A glutamate sits beside a pocket of aromatic and methionine side chains in our target, an SRPBCC family protein, putting a charge at the edge of an otherwise greasy hollow. A 65-residue minibinder covers this site and reaches into the pocket with a tryptophan. The structures here are computed rather than measured, as is every gain, loss or lack of change.

Target sequence: MKNHDVQSVNIAASPEKVFDYIAKPENLPNWTRAFKKADQKSALLITPEGELQIDLETRVDANSGTIDWYMTMPDGTVGTAFSRVTEDGDGQAIYSFVLMAPPVPLEMVEGALSAQIGQLADELKKLQQILN

Starting binder: GRPLTPEQRALAREMRDYMRPFMGPEGSPWAALPMYSSPKFKELYRRFKELGMTAEDMRKIFESL

Here is the predicted structure of the unmutated complex.
């Protein structure tokens, strides 16, 4: 059973420009639906139940083009997402995103991923539109 | 599988209604973890298990989102 989904978008900009934009957590509100604001240590999420303060760690490596996120909920539960900016062979970028299932009981994993796939596609399209 | 009892059907509707704003097409993948870690979802899932509901029942709830 898969606990992940992988999506990618081509972005008509240099890998450097794409990486620099995504690596700054302060830009998360511009392309995601859930972030109201974010910095290097934390974020404020907009949820259907209201605003929620979380810990946010953004791990970046410019040499490999990776941008990974670790989100810690108030109850201590940690969620993860992993991504990479790759040069496309013509000086532009491929951005790939690994969507991880949340840490839920096994019977919920497939449903949780299925629900998030379309949501992620919408957000990656927005990111592409910003950076193209 | 067997038909759901009225109590199981009511819980499935309650779970669907709670989950849909987080997990439906208007939501964000970043908001899924806040839902699963919430006291409300934990209580709903506890009742789900108490009523003996199955993985297939959970799959149907996700399909209704």
């Amino acid at each position: 059973m898969k606990n992940h989904d992988v999506q990618s978008v081509n972005i008509a900009a240099s890998p450097e420009k794409v990486f620099d934009y995504i690596a700054k957590p302060e830009n998360l509100p511009n392309w995601t639906r859930a972030f109201k604001k974010a910095d290097q240590k934390s974020a404020l999420l907009i949820t259907p139940e209201g605003e929620l303060q979380i810990d946010l760690e953004t791990r970046v490596d410019a040499n490999s083009g990776t941008i990974d996120w670790y989100m810690t909920m108030p109850d201590g539960t940690v969620g993860t997402a992993f991504s990479r900016v790759t040069e496309d062979g013509d000086g532009q970028a491929i951005y790939s995103f690994v969507l991880m299932a949340p840490p839920v009981p096994l019977e919920m994993v497939e449903g949780a991923l299925s629900a998030q796939i379309g949501q992620l596609a919408d957000e990656l399209k927005k990111l592409q539109q910003i950076l193209n | 599988g067997r038909p759901l009892t009225p109590e199981q059907r009511a819980l499935a509707r309650e779970m669907r209604d709670y989950m849909r704003p987080f997990m439906g097409p208007e939501g964000s993948p970043w908001a899924a973890l806040p839902m699963y870690s919430s006291p409300k979802f934990k209580e709903l899932y506890r009742r789900f298990k108490e009523l003996g509901m199955t993985a297939e029942d959970m799959r149907k709830i996700f399909e209704s989102l």

Each mutant carries one substitution in the binder and is compared with the parent, the best design so far.

## F62M in helix 4

F62M leaves predicted affinity about where it was, and the parent stays. The binder's Phe62 lies against target Met108, Gly111 and Ala112. Methionine gives up Met108 but keeps the others, so a flexible hydrophobic chain seems an adequate stand-in for the ring.

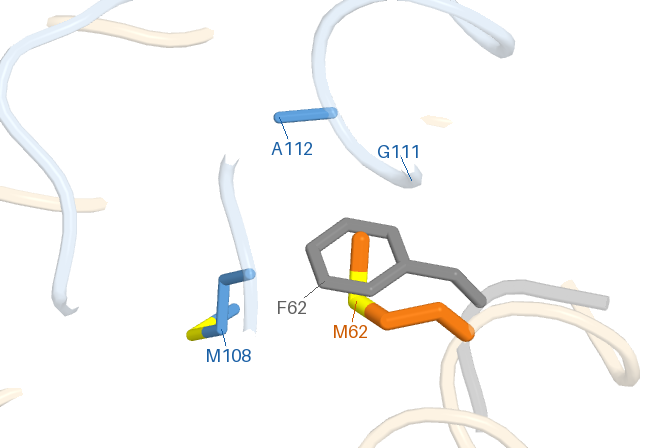
F62M, with the old side chain in gray, the new one in orange, and target Met108, Gly111 and Ala112 in blue. The close-ups each come from a single predicted structure, whose polar contacts are dashed; a bond that most other predictions lack is treated as absent in the text.

## E26V in the loop

The E26V mutant scores level with the parent and is set aside. Glutamate and valine both merely graze target Arg33. Opposite charges can pair up, but no steady salt bridge is modelled here, which may be why the acid is dispensable.

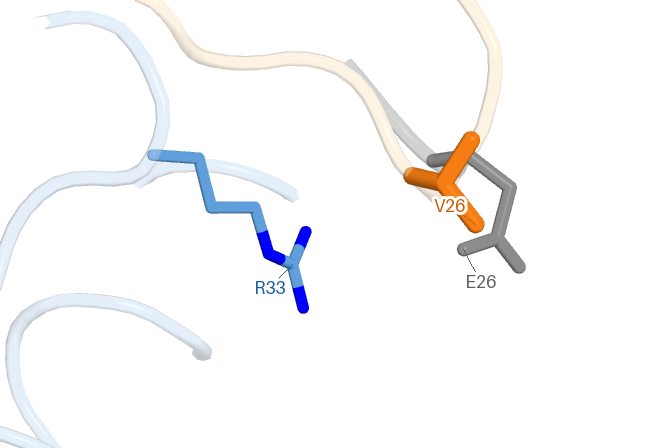
E26V beside target Arg33.

## P34Y in helix 2

P34Y is expected neither to help nor to hurt, so proline stays. Tyrosine keeps the contacts with target Thr47, Leu52 and Met73 and adds a hydrogen bond to Glu49, while neighboring binder residues gain some contacts and lose others. An extra hydrogen bond need not bring a net benefit.

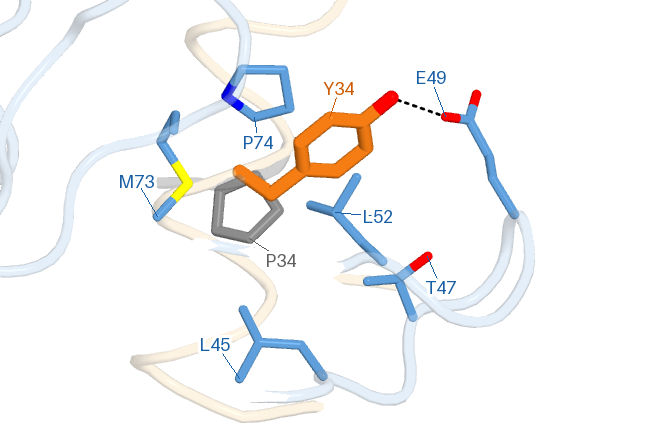
P34Y among target residues including Thr47, Glu49, Leu52 and Met73.

## F22W in helix 1

Predicted affinity is higher with F22W, and this mutant becomes the parent. The binder's Phe22 rests against Pro48 and Glu49 in a target loop, and tryptophan extends that coverage to Thr47. The larger ring probably helps by burying more of the loop's surface.

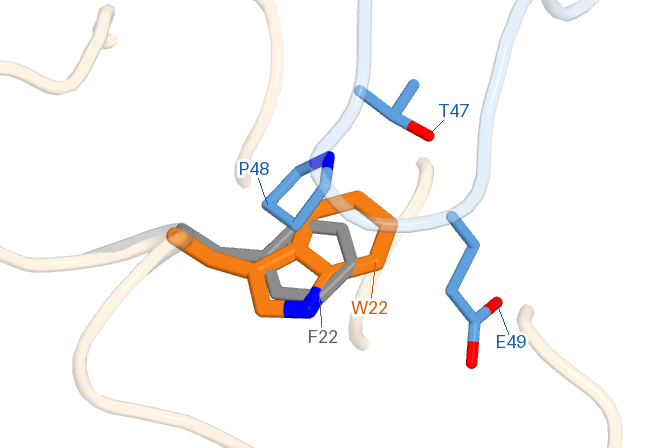
F22W with target Thr47, Pro48 and Glu49.

## K40R in helix 3

With K40R, the modelled interaction is essentially unchanged, and lysine is retained. Either side chain only brushes target Glu49, so the swap preserves the positive charge without creating a firm contact.

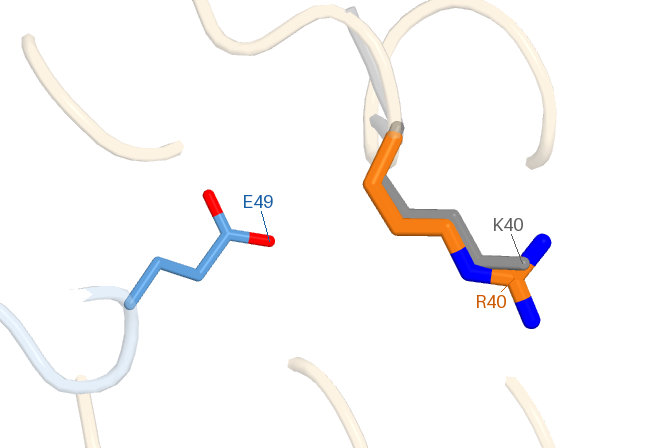
K40R near target Glu49.

## A31L in helix 2

A31L brings a predicted gain and joins F22W in the parent. Alanine hardly reaches target Ala34, whereas leucine settles against both Ala34 and Thr47. The longer hydrophobic side chain likely fills spare room, outweighing a lost contact between binder Ser28 and target Arg33.

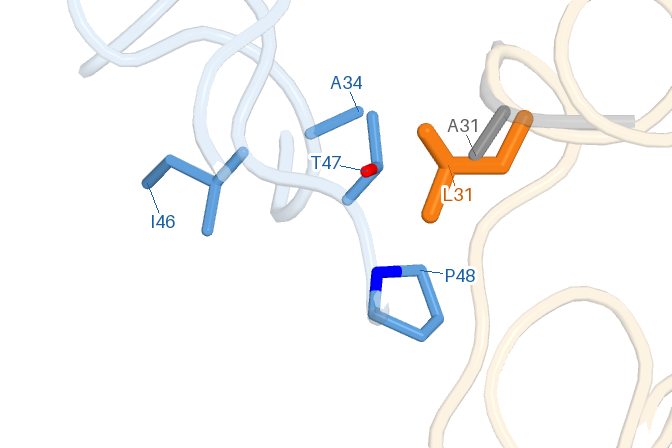
A31L with target Ala34, Ile46, Thr47 and Pro48.

## A32G in helix 2

A32G makes no clear difference to predicted affinity and is not kept. Removing the methyl group takes away most of this position's contact with target Gln116. Meanwhile, binder Met23 picks up a contact with that glutamine and binder Ser28 gains a backbone hydrogen bond to target Gln119, which may compensate.

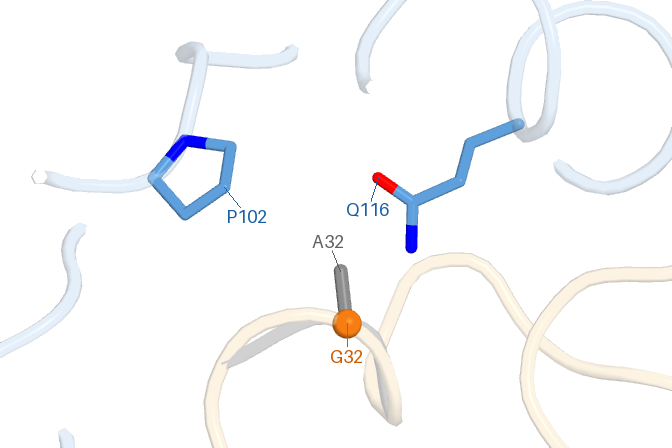
A32G alongside target Pro102 and Gln116.

## Y36R in helix 2

Y36R scores on a par with the parent, which stays in place. Tyrosine sits on a nonpolar target patch made of Pro102, Val104, Met108 and Ala112. Arginine instead lies along target Val104 and Pro105 and hydrogen-bonds to the backbone of Pro103. With contacts also shifting elsewhere, this looks like an even trade of hydrophobic for polar interactions.

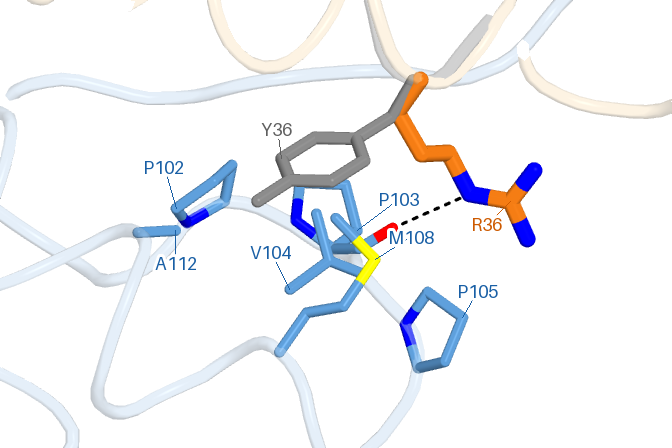
Y36R with target Pro102 through Pro105, Met108 and Ala112.

## Y18I in helix 1

The predicted effect of Y18I is neutral, so tyrosine remains. Isoleucine loses both the packing and the hydrogen bond with target Glu49, and finds no lasting partner. Those contacts may be worth little, or a regained backbone hydrogen bond between binder Trp22 and target Gln119 may offset them.

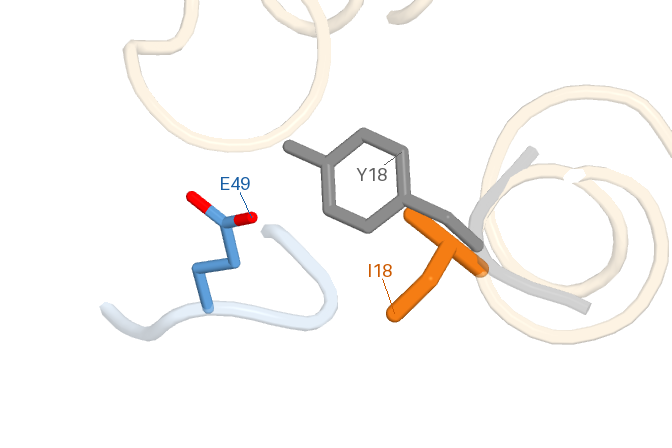
Y18I next to target Glu49.

## Y36F in helix 2

The modelled interaction gets stronger with Y36F, which is carried forward with F22W and A31L. Phenylalanine meets the same target residues as tyrosine: Pro102, Val104, Met108 and Ala112. Tyrosine's hydroxyl has no hydrogen bond to the target there, so removing it plausibly avoids the cost of pulling a polar group out of water. Binder Trp22 and Ser28 also recover contacts with target Gln119 and Arg33, respectively, and these may contribute.

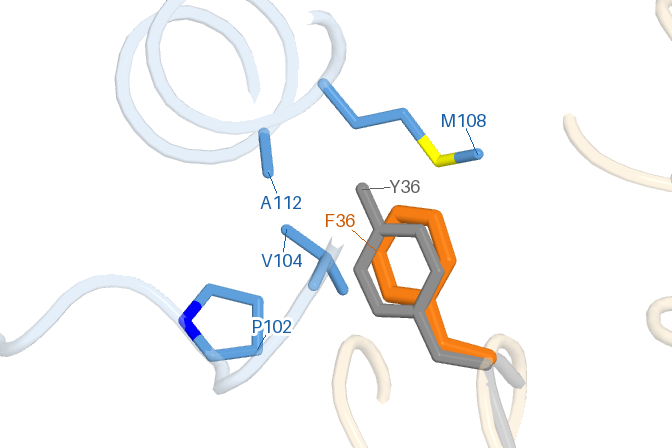
Y36F with target Pro102, Val104, Met108 and Ala112.

## K42N in helix 3

Predicted affinity holds steady with K42N, and the parent is unchanged. Lysine's salt bridge to target Asp75 disappears, and asparagine makes no stable contact in its place. Salt bridges often contribute little when water competes for both charges, as it may here.

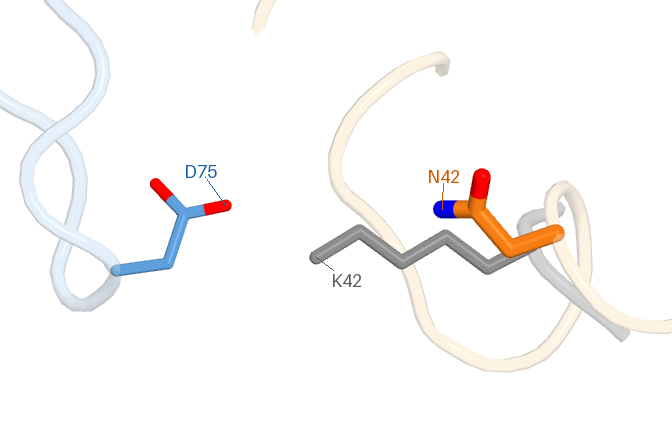
K42N beside target Asp75.

## S28F in the loop

S28F is expected to hurt and is dropped. Phenylalanine still touches target Arg33 and Ala34, but cannot make serine's hydrogen bond to Glu123, the glutamate beside the pocket. Backbone hydrogen bonds also vanish, from binder Trp22 and Met23 to target Gln119 and from binder Pro25 to target Arg33. This suggests that the bulky ring displaces the binder's loop.

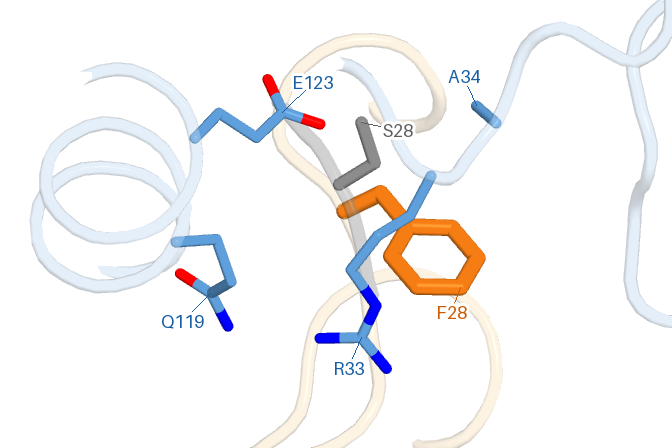
S28F with target Arg33, Ala34, Gln119 and Glu123.

## S37I in helix 2

S37I yields neither a predicted gain nor a loss, so serine stays. Isoleucine keeps the contact with target Met73 and also reaches Asp75. A hydrophobic group has little to offer a carboxylate, and the contacts gained and lost elsewhere appear to cancel.

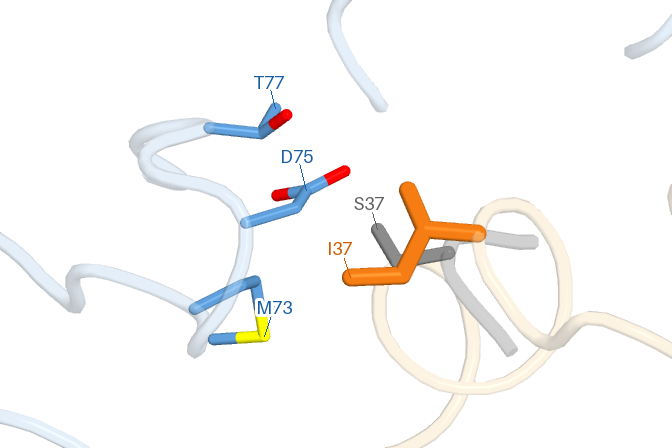
S37I near target Met73, Asp75 and Thr77.

## S28L in the loop

The S28L mutant scores below the parent and is discarded. Like phenylalanine, leucine stays against target Arg33 and Ala34 but loses the hydrogen bond to Glu123, along with the same backbone bonds to Gln119 and Arg33. New packing elsewhere does not rescue it. The position seems to need serine's small size, its hydroxyl or both, since each substitution removes the two together.

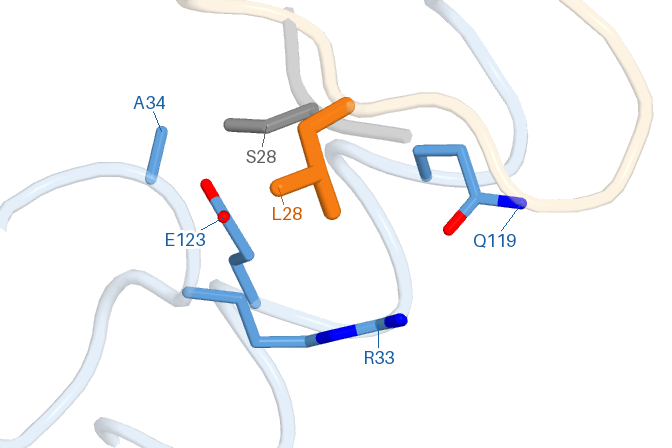
S28L with target Arg33, Ala34, Gln119 and Glu123.

## P34A in helix 2

P34A leaves the modelled interaction about as strong as before and is not adopted. In this parent, proline leans on target Met73, while alanine only skims Leu45, Leu52 and Met73. As tyrosine is also neutral in an earlier parent, the position appears to accept a wide range of sizes.

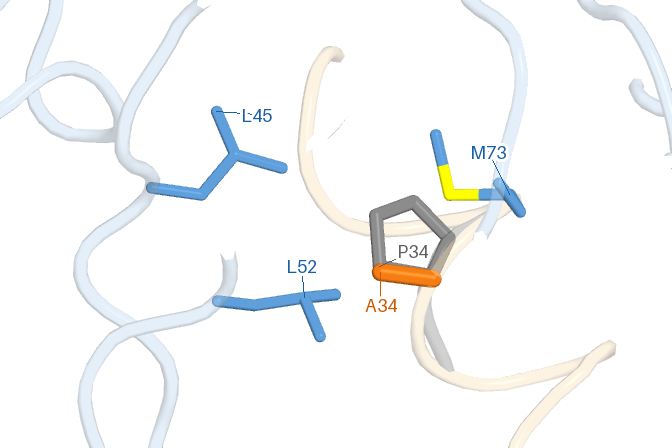
P34A alongside target Leu45, Leu52 and Met73.

## Y45A in helix 3

Y45A scores about the same as the parent, which is retained. Tyrosine contacts target Pro105 and Met108 and hydrogen-bonds to Glu107, and alanine keeps none of this. The contacts do not explain why the loss is tolerated.

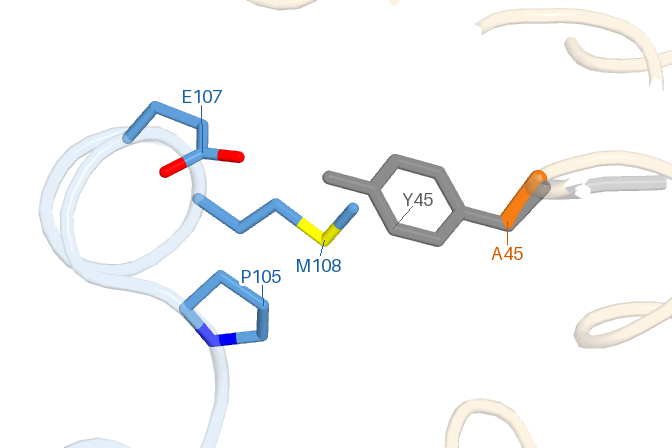
Y45A with target Pro105, Glu107 and Met108.

## What this target wants

The best design overall is F22W/A31L/Y36F, with a confidently modelled interface and a predicted affinity far higher than that of the starting binder.

Final binder: GRPLTPEQRALAREMRDYMRPWMGPEGSPWLALPMFSSPKFKELYRRFKELGMTAEDMRKIFESL

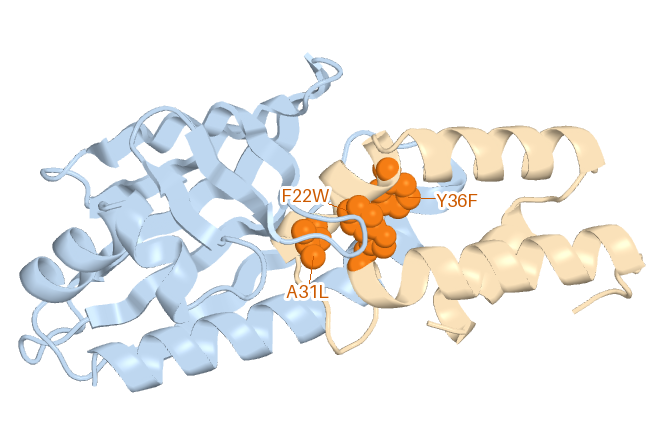
The final complex, with the target in pale blue, the binder in pale orange and the side chains of F22W/A31L/Y36F as orange spheres.

The modelled interface centers on binder Trp30, which sits among target Phe35, Trp69, Met71 and Phe97 and hydrogen-bonds to Glu123. Binder Pro29 and Leu33 pack nearby. These positions are never varied, so their importance is inferred from contacts alone.

Around that center, the predictions favor well-fitted hydrophobic side chains on the binder: a large aromatic at 22 for the target's Thr47 to Glu49 loop, leucine at 31 to reach target Ala34 and Thr47, and phenylalanine at 36 for the nonpolar patch around target Val104 and Met108. The substitutions tried at binder positions 18, 26, 32, 34, 37, 40, 42, 45 and 62 make little difference individually, even when they remove a hydrogen bond or salt bridge.

At binder position 28, the predictions favor a small, hydrogen-bonding serine. Avoid bulky hydrophobic residues there, which in the models give up the bond to target Glu123 and disturb the backbone's bonds to target Arg33 and Gln119.